# Shaping a nanobody against phosphoenolpyruvate--glycerone phosphotransferase

The surface covered by this nanobody, on phosphoenolpyruvate--glycerone phosphotransferase from Thermoactinomyces intermedius, combines helices bearing methionines and a phenylalanine with loops rich in acidic and small polar residues. All structures and binding effects described here were computed, and none was measured.

Target sequence: MSCVGLVLVSHSEKLVEGLAEFLSQIQKDVPVAIAGGTDDGELGTSPFKIKEAIERVYSDRGVLVLFDIGSAAMSVEMAIEMLGDEKKIRVADAPLVEGAYAAAVEASVRSDLDKVAASAHKARNWRK

Starting nanobody: EVQLVESGGGLVQAGGSLRLSCVASGIIGGLDLMAWYRQPPGNERDWVATIEGKRIEYADSVKGRFTVSRDNAKNTLYLQMNSLEPEDTATYYCWDVKRDIWGQGTLVTVSS

The two are predicted to dock like this:
Amino acid sequence: MSCVGLVLVSHSEKLVEGLAEFLSQIQKDVPVAIAGGTDDGELGTSPFKIKEAIERVYSDRGVLVLFDIGSAAMSVEMAIEMLGDEKKIRVADAPLVEGAYAAAVEASVRSDLDKVAASAHKARNWRK
Amino acid sequence: EVQLVESGGGLVQAGGSLRLSCVASGIIGGLDLMAWYRQPPGNERDWVATIEGKRIEYADSVKGRFTVSRDNAKNTLYLQMNSLEPEDTATYYCWDVKRDIWGQGTLVTVSS
Repeated sequence: MSCVGLVLVSHSEKLVEGLAEFLSQIQKDVPVAIAGGTDDGELGTSPFKIKEAIERVYSDRGVLVLFDIGSAAMSVEMAIEMLGDEKKIRVADAPLVEGAYAAAVEASVRSDLDKVAASAHKARNWRK
Repeated sequence: EVQLVESGGGLVQAGGSLRLSCVASGIIGGLDLMAWYRQPPGNERDWVATIEGKRIEYADSVKGRFTVSRDNAKNTLYLQMNSLEPEDTATYYCWDVKRDIWGQGTLVTVSS
């Protein structure tokens, strides 16, 4: 049974490593990949790392991409263009941590990509 | 301050070739993540190619016909365009993705 795959994008590789570890302990069946830092390991984002992360978790259920701050969005959009139009990929409009948690929970019950993306989006309104 | 200036555009017959240049000035640290985009007359800007380090990716519509290269000693990005078709007619822009800086563009017109 395939789940929607999650790709976590950050300017910081260690940030998304920690987030992926957290998600793996709460939703073991949900595929998660990370793309943090530039191609040479510095602070920033790499569209090629994002593309490769999407490919690693892609299935017929699709992939949801979550990112940390605004400039990462440009790298995410470029990665999606590199992959072409045939893949089911959505970009979350959500905070990275809360959105990834909500997305993982929804993906774990084998919801489709639209529902997983909607769950991530709703995390924007969470109170702590 | 960083500026990008494209050159090499012009009028060419179908089947011909052009080489575009994008020269960066005011750069410290060289060119890293760069892209070529094009805007056909009356249409939206379309992705053409991206280079990061040694990795290069092309849009399907230009793959095998276009080649990106970079000369970091000259802070210059190149687009070699071969087997040009009328559909390649557009203003071509280079983009420094990390700095979010665009050049002014250079017009390529491919006639039948």

Residues are numbered sequentially along each chain, without an antibody numbering scheme. Every mutation was in the nanobody, and each variant was built on and compared with the baseline, the best design up to that point.

## 1. I56G + V97Y

This pair was predicted to diminish binding sharply. In CDR2, I56 had only grazed target F48, while V97 in CDR3 had rested on target M78. The variant could not be placed reliably on the target. Glycine may have loosened the backbone, or tyrosine may have been too bulky.

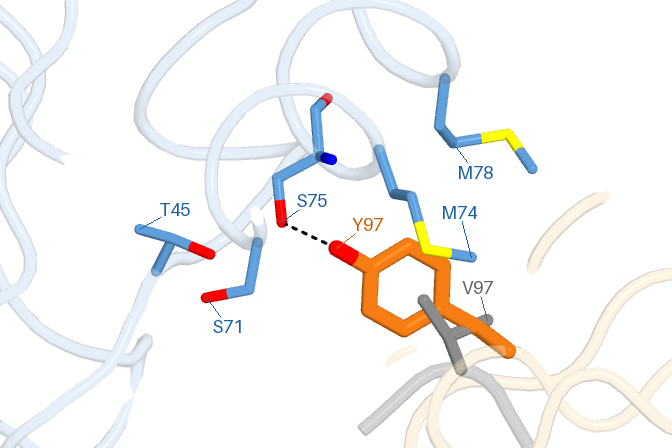
V97Y near target T45, S71, M74, S75 and M78, with the old side chain gray, the new one orange and target residues blue. Only one of the repeated predictions is pictured each time, with dashes for its possible hydrogen bonds; the description keeps to bonds found in a majority of the models.

## 2. E52R + E57M

Much weaker binding was predicted, with no dependable pose. Both CDR2 glutamates had packed against target F48, with nanobody E52 also hydrogen-bonding to target S46 and E57 touching target M82. Arginine might seem suited to an acidic surface, but may have disrupted that hydrogen bond.

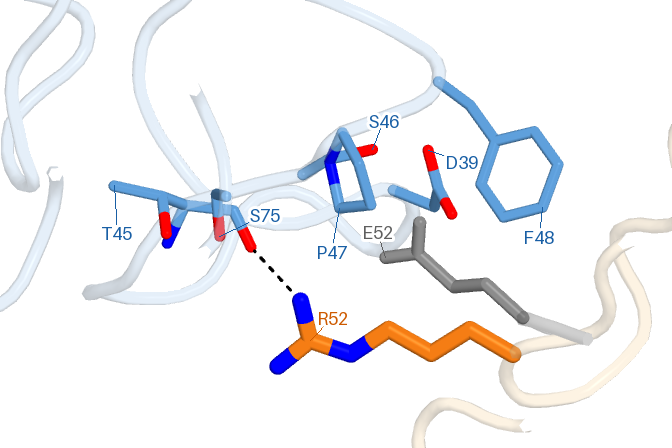
E52R beside target D39, S46, P47 and F48.

## 3. L33Q + E57A

Together these mutations were expected to help, and they entered the baseline. In CDR1, L33 had packed on target P47, whereas glutamine hydrogen-bonded to the backbone of target T45. Alanine at 57 kept the contacts with target F48 and M82 without bringing a charge to those hydrophobic residues. Either change could have offset nanobody D100 losing target M74 and nanobody E52 nearing the like-charged target D39.

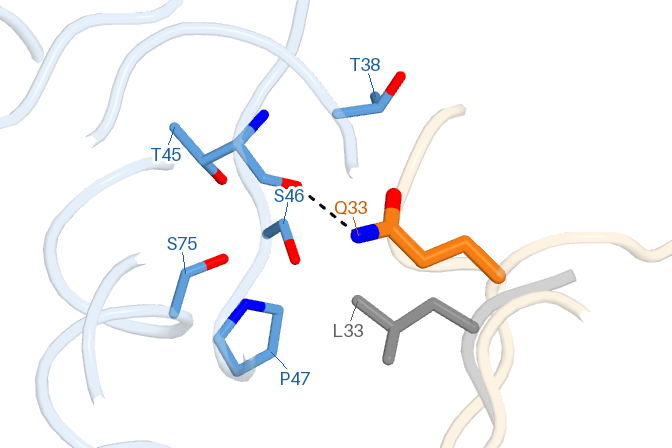
L33Q with target T38, T45, S46 and P47.

## 4. R55F + K98I

The variant was predicted to bind far more weakly and had no trustworthy pose. R55 in CDR2 had formed salt bridges with target D39 and E52, and K98 in CDR3 with target E42. Neutral replacements could make none of these, a plausible cause of the loss.

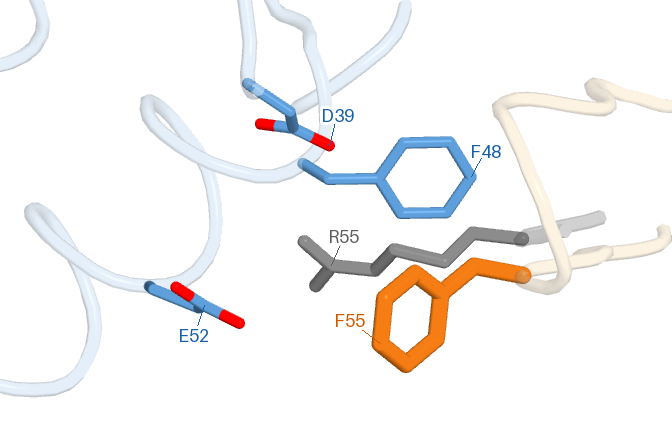
R55F facing target D39, F48 and E52.

## 5. D32A + A57P

These changes were expected to hurt badly, and no convincing complex emerged. Removing D32 from CDR1 should have relieved repulsion from target D40. Proline, however, restricts the backbone and may have distorted the segment where A57 met target F48 and M82.

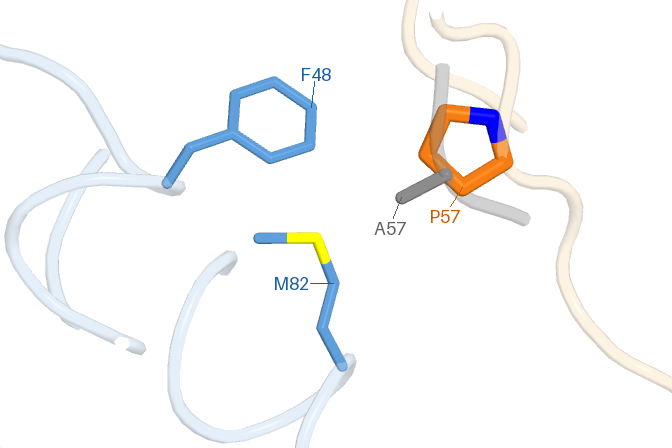
A57P next to target F48 and M82.

## 6. I56A + A57V

A large drop in binding was predicted. Yet residue 56 still brushed target F48, valine at 57 still packed on target F48 and M82, and contacts were added elsewhere, including a hydrogen bond from nanobody E52 to the target F48 backbone. The contacts did not account for this result.

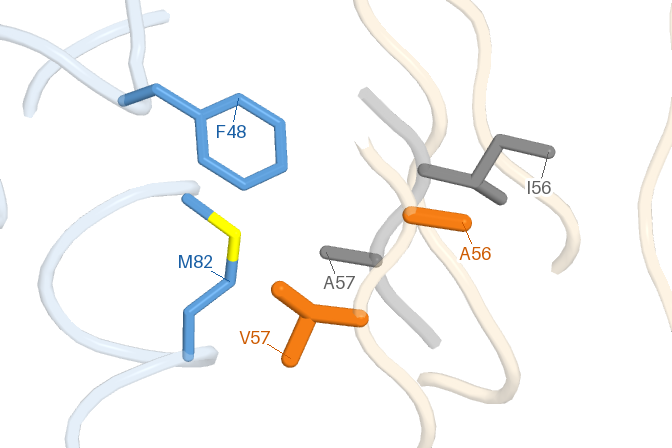
I56A + A57V alongside target F48 and M82.

## 7. R55F + I56P

This combination was predicted to diminish binding severely, leaving the pose uncertain. Phenylalanine could not replace the salt bridges from R55 to target D39 and E52. Proline at 56, a position hardly touching the target, may also have strained CDR2.

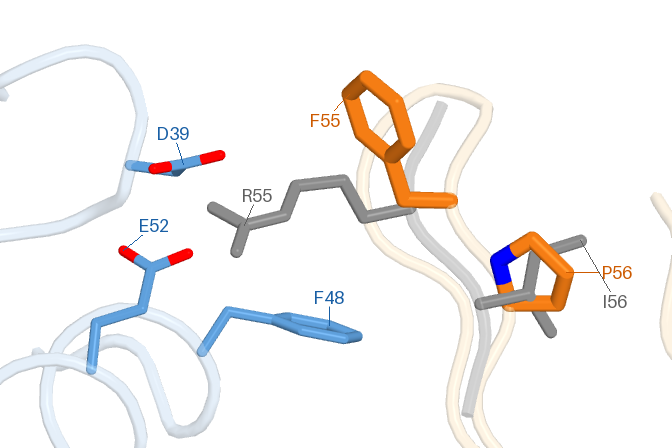
R55F + I56P laid onto the earlier design's pose, with target D39, F48 and E52.

## 8. I56M + K98Y

Predicted binding was essentially unchanged, so the baseline stayed. Methionine skimmed target F48 as isoleucine had. Tyrosine gave up the salt bridge from K98 to target E42 for slight contact with target H11, G44 and T45. Gains elsewhere, such as nanobody Q33 packing on target P47, may have compensated.

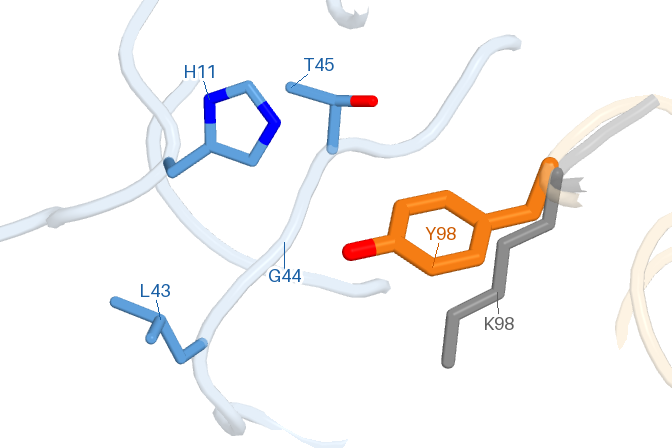
K98Y near target H11, L43, G44 and T45, with the old binder laid onto the new pose.

## 9. R55E

Reversing this charge was expected to hurt. Glutamate still packed on target F48, but lost both salt bridges and sat close to the like-charged target E52. As a lone mutation, it gave direct support to the idea that this acidic patch prefers a positive partner.

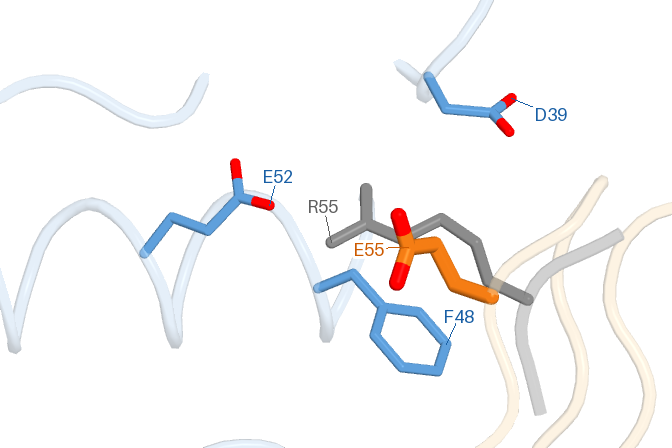
R55E opposite target D39, F48 and E52.

## 10. D100E

This CDR3 mutation was predicted to boost binding and was carried forward. Aspartate had made no steady target contact in the baseline. Glutamate, one methylene longer, hydrogen-bonded to target H11 and S71 and packed against the serine. The extra reach probably outweighed losses elsewhere, including the contact between nanobody W95 and target M78.

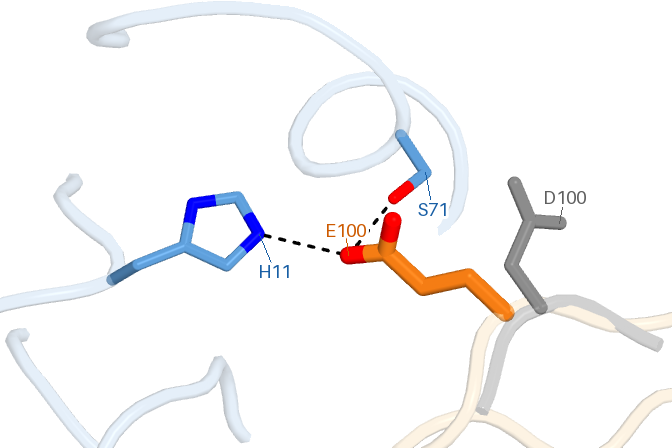
D100E with target H11 and S71.

## 11. A35L + E100I

The model predicted much weaker binding. Leucine at 35 in CDR1 touched target M78, as alanine had. Isoleucine at 100 stayed against target S71, but its hydrocarbon side chain could not hydrogen-bond to that residue or to target H11. Nanobody Y37 also lost target M74 and M78, and nanobody K98 lost its salt bridge, so several effects may have added up.

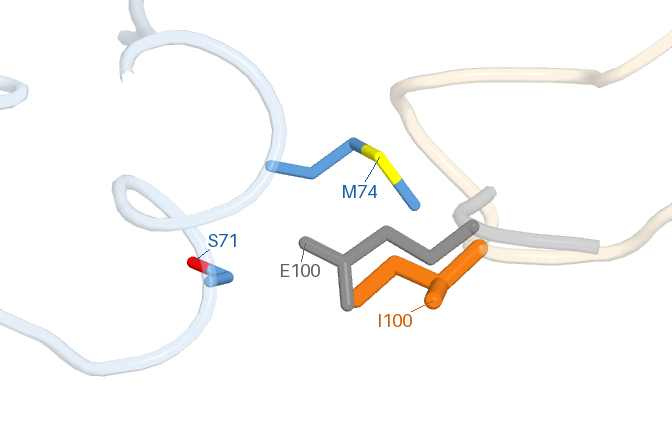
E100I near target S71 and M74, with the old binder laid onto the new pose.

## 12. Q33Y

With tyrosine here, the nanobody was predicted to bind more weakly. The ring packed on target T38, but glutamine's hydrogen bond to the target T45 backbone disappeared, as did the contact between nanobody T50 and target M82. This loop seemed to suit a flexible amide better than an aromatic ring.

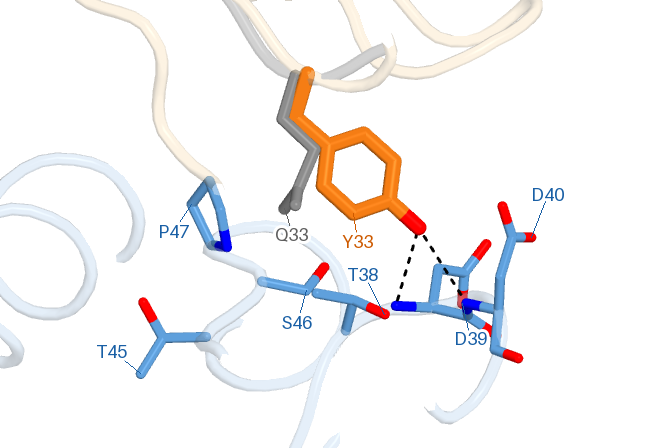
Q33Y beside target T38, D39, D40, T45, S46 and P47.

## 13. T50W + V97H

Tighter binding was predicted, and both mutations joined the baseline. In CDR2, T50 had touched target M78 and M82, whereas tryptophan spread across target P47, F48 and M78, a good match for a broad ring. V97 had made only glancing contacts, while histidine hydrogen-bonded to target T45 and S75 and packed on S71. Nanobody A35 and Y37 lost target M78. Because the mutations arrived together, neither could be credited alone.

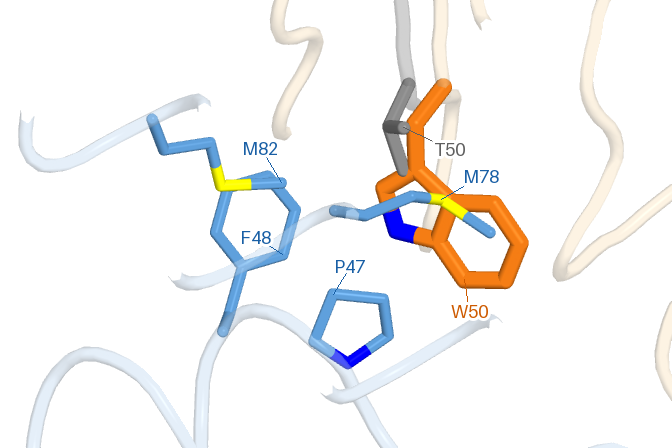
T50W among target P47, F48, M78 and M82.

## 14. E52Q + A57M

This pair was expected to hurt greatly, and no reliable pose was found. Glutamine should have eased repulsion from target D39, but may have upset the hydrogen bond from nanobody E52 to target S46. Alternatively, methionine may have crowded target F48 and M82, where alanine had fitted.

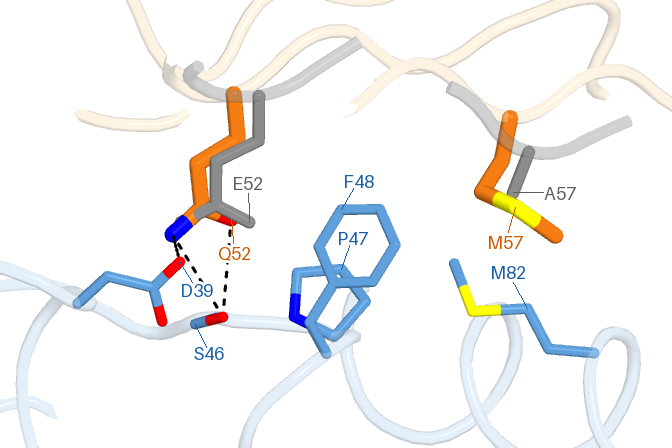
E52Q + A57M with target D39, S46, P47, F48 and M82.

## 15. Q33N + E52D

Shortening both side chains was predicted to diminish binding steeply. Asparagine nevertheless kept the hydrogen bond to the target T45 backbone, and aspartate kept glutamate's contacts with target D39, S46 and F48. Only the packing of framework residue W47 on target M82 was lost, which left so large an effect mostly unexplained.

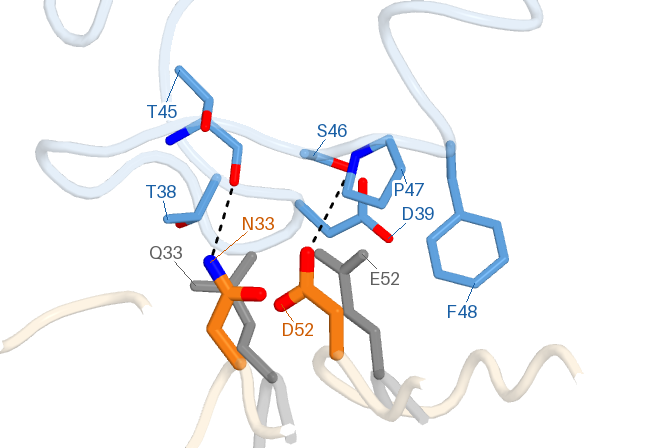
Q33N + E52D near target T38, D39, T45, S46, P47 and F48.

## 16. R55F + W95S

The variant was predicted to bind much more weakly. Phenylalanine kept the contact with target F48 but lacked arginine's salt bridges. In CDR3, W95 had packed on target M74, while serine made no lasting contact. Nanobody H97 and E100 picked up that methionine, apparently without making up the loss.

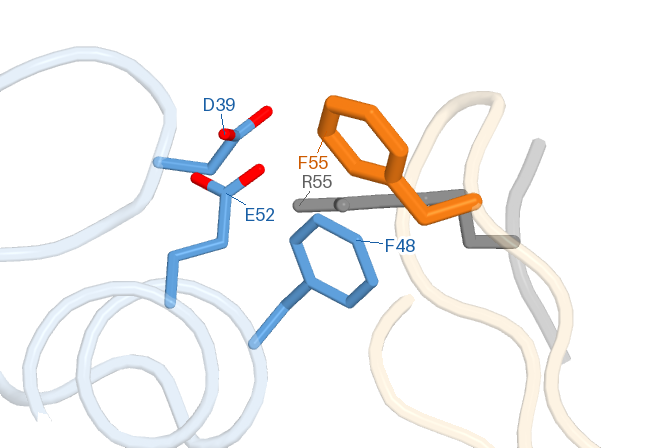
R55F with target D39, F48 and E52.

## 17. W50T + H97F

These mutations were expected to hurt. Threonine returned to target M78 and M82, giving up P47 and F48. Phenylalanine packed on target P47 and M78 but could not make histidine's hydrogen bonds to target T45 and S75. Nanobody Q33 also lost its hydrogen bond, suggesting that the new packing was a poor exchange.

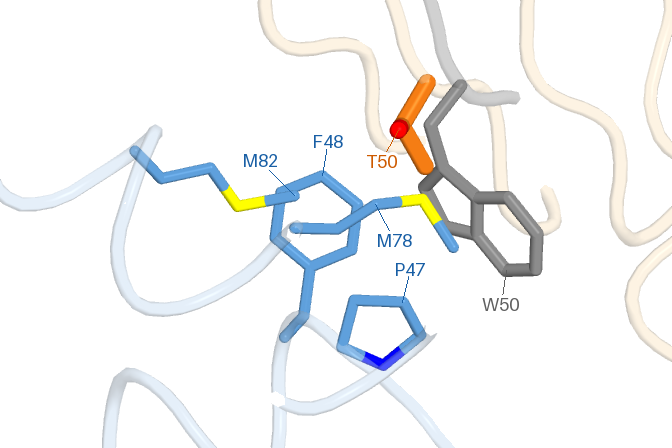
W50T against target P47, F48, M78 and M82.

## 18. E100Q

Replacing the acid with an amide was predicted to diminish binding. Glutamine still packed on target S71 but no longer hydrogen-bonded to it, although nanobody Y37 regained target M78. Since the two side chains are similar in length, the carboxylate probably mattered as well as reach.

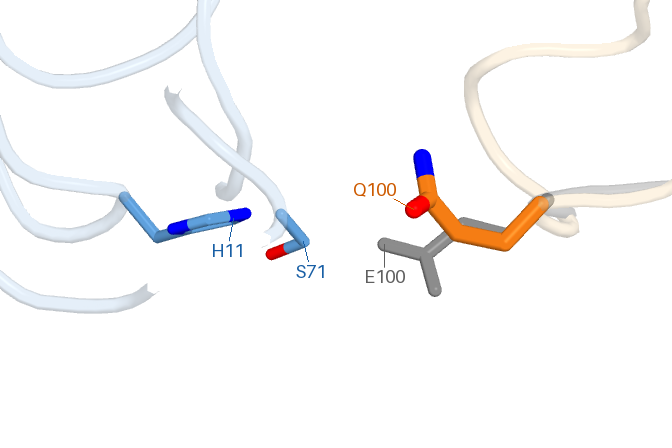
E100Q next to target H11 and S71.

## What this target wants from a binder

The best design was variant 13, carrying L33Q + T50W + E57A + V97H + D100E. It was predicted to bind far more tightly than the starting nanobody, with a confidently modelled interface.

Final nanobody: EVQLVESGGGLVQAGGSLRLSCVASGIIGGLDQMAWYRQPPGNERDWVAWIEGKRIAYADSVKGRFTVSRDNAKNTLYLQMNSLEPEDTATYYCWDHKREIWGQGTLVTVSS

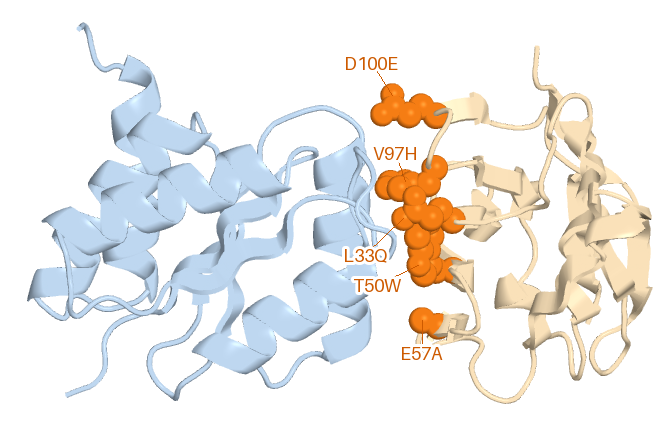
The final complex, with the target pale blue, the nanobody pale orange and side chains that differ from the start as orange spheres.

The predictions favored aromatic cover for the target's hydrophobic patch. Nanobody W50 lay on target P47, F48 and M78, nanobody W47 on target M78, E81 and M82, and nanobody Y37, W95 and W102 on target M74. A small alanine at 57 sat against target F48 and M82.

Around that patch, they favored well-matched polar side chains: glutamine at 33 for the target T45 backbone, glutamate at 52 for target S46, histidine at 97 for target T45 and S75, and glutamate at 100 for target S71. Arginine at 55 supplied the positive charge for target D39 and E52.

The predictions argued most directly against an acid at 55, tyrosine at 33, and aspartate or glutamine at 100. Replacing nanobody E52, enlarging A57 or putting proline in CDR2 also accompanied large predicted losses, though only in paired mutations, so those cautions are less certain.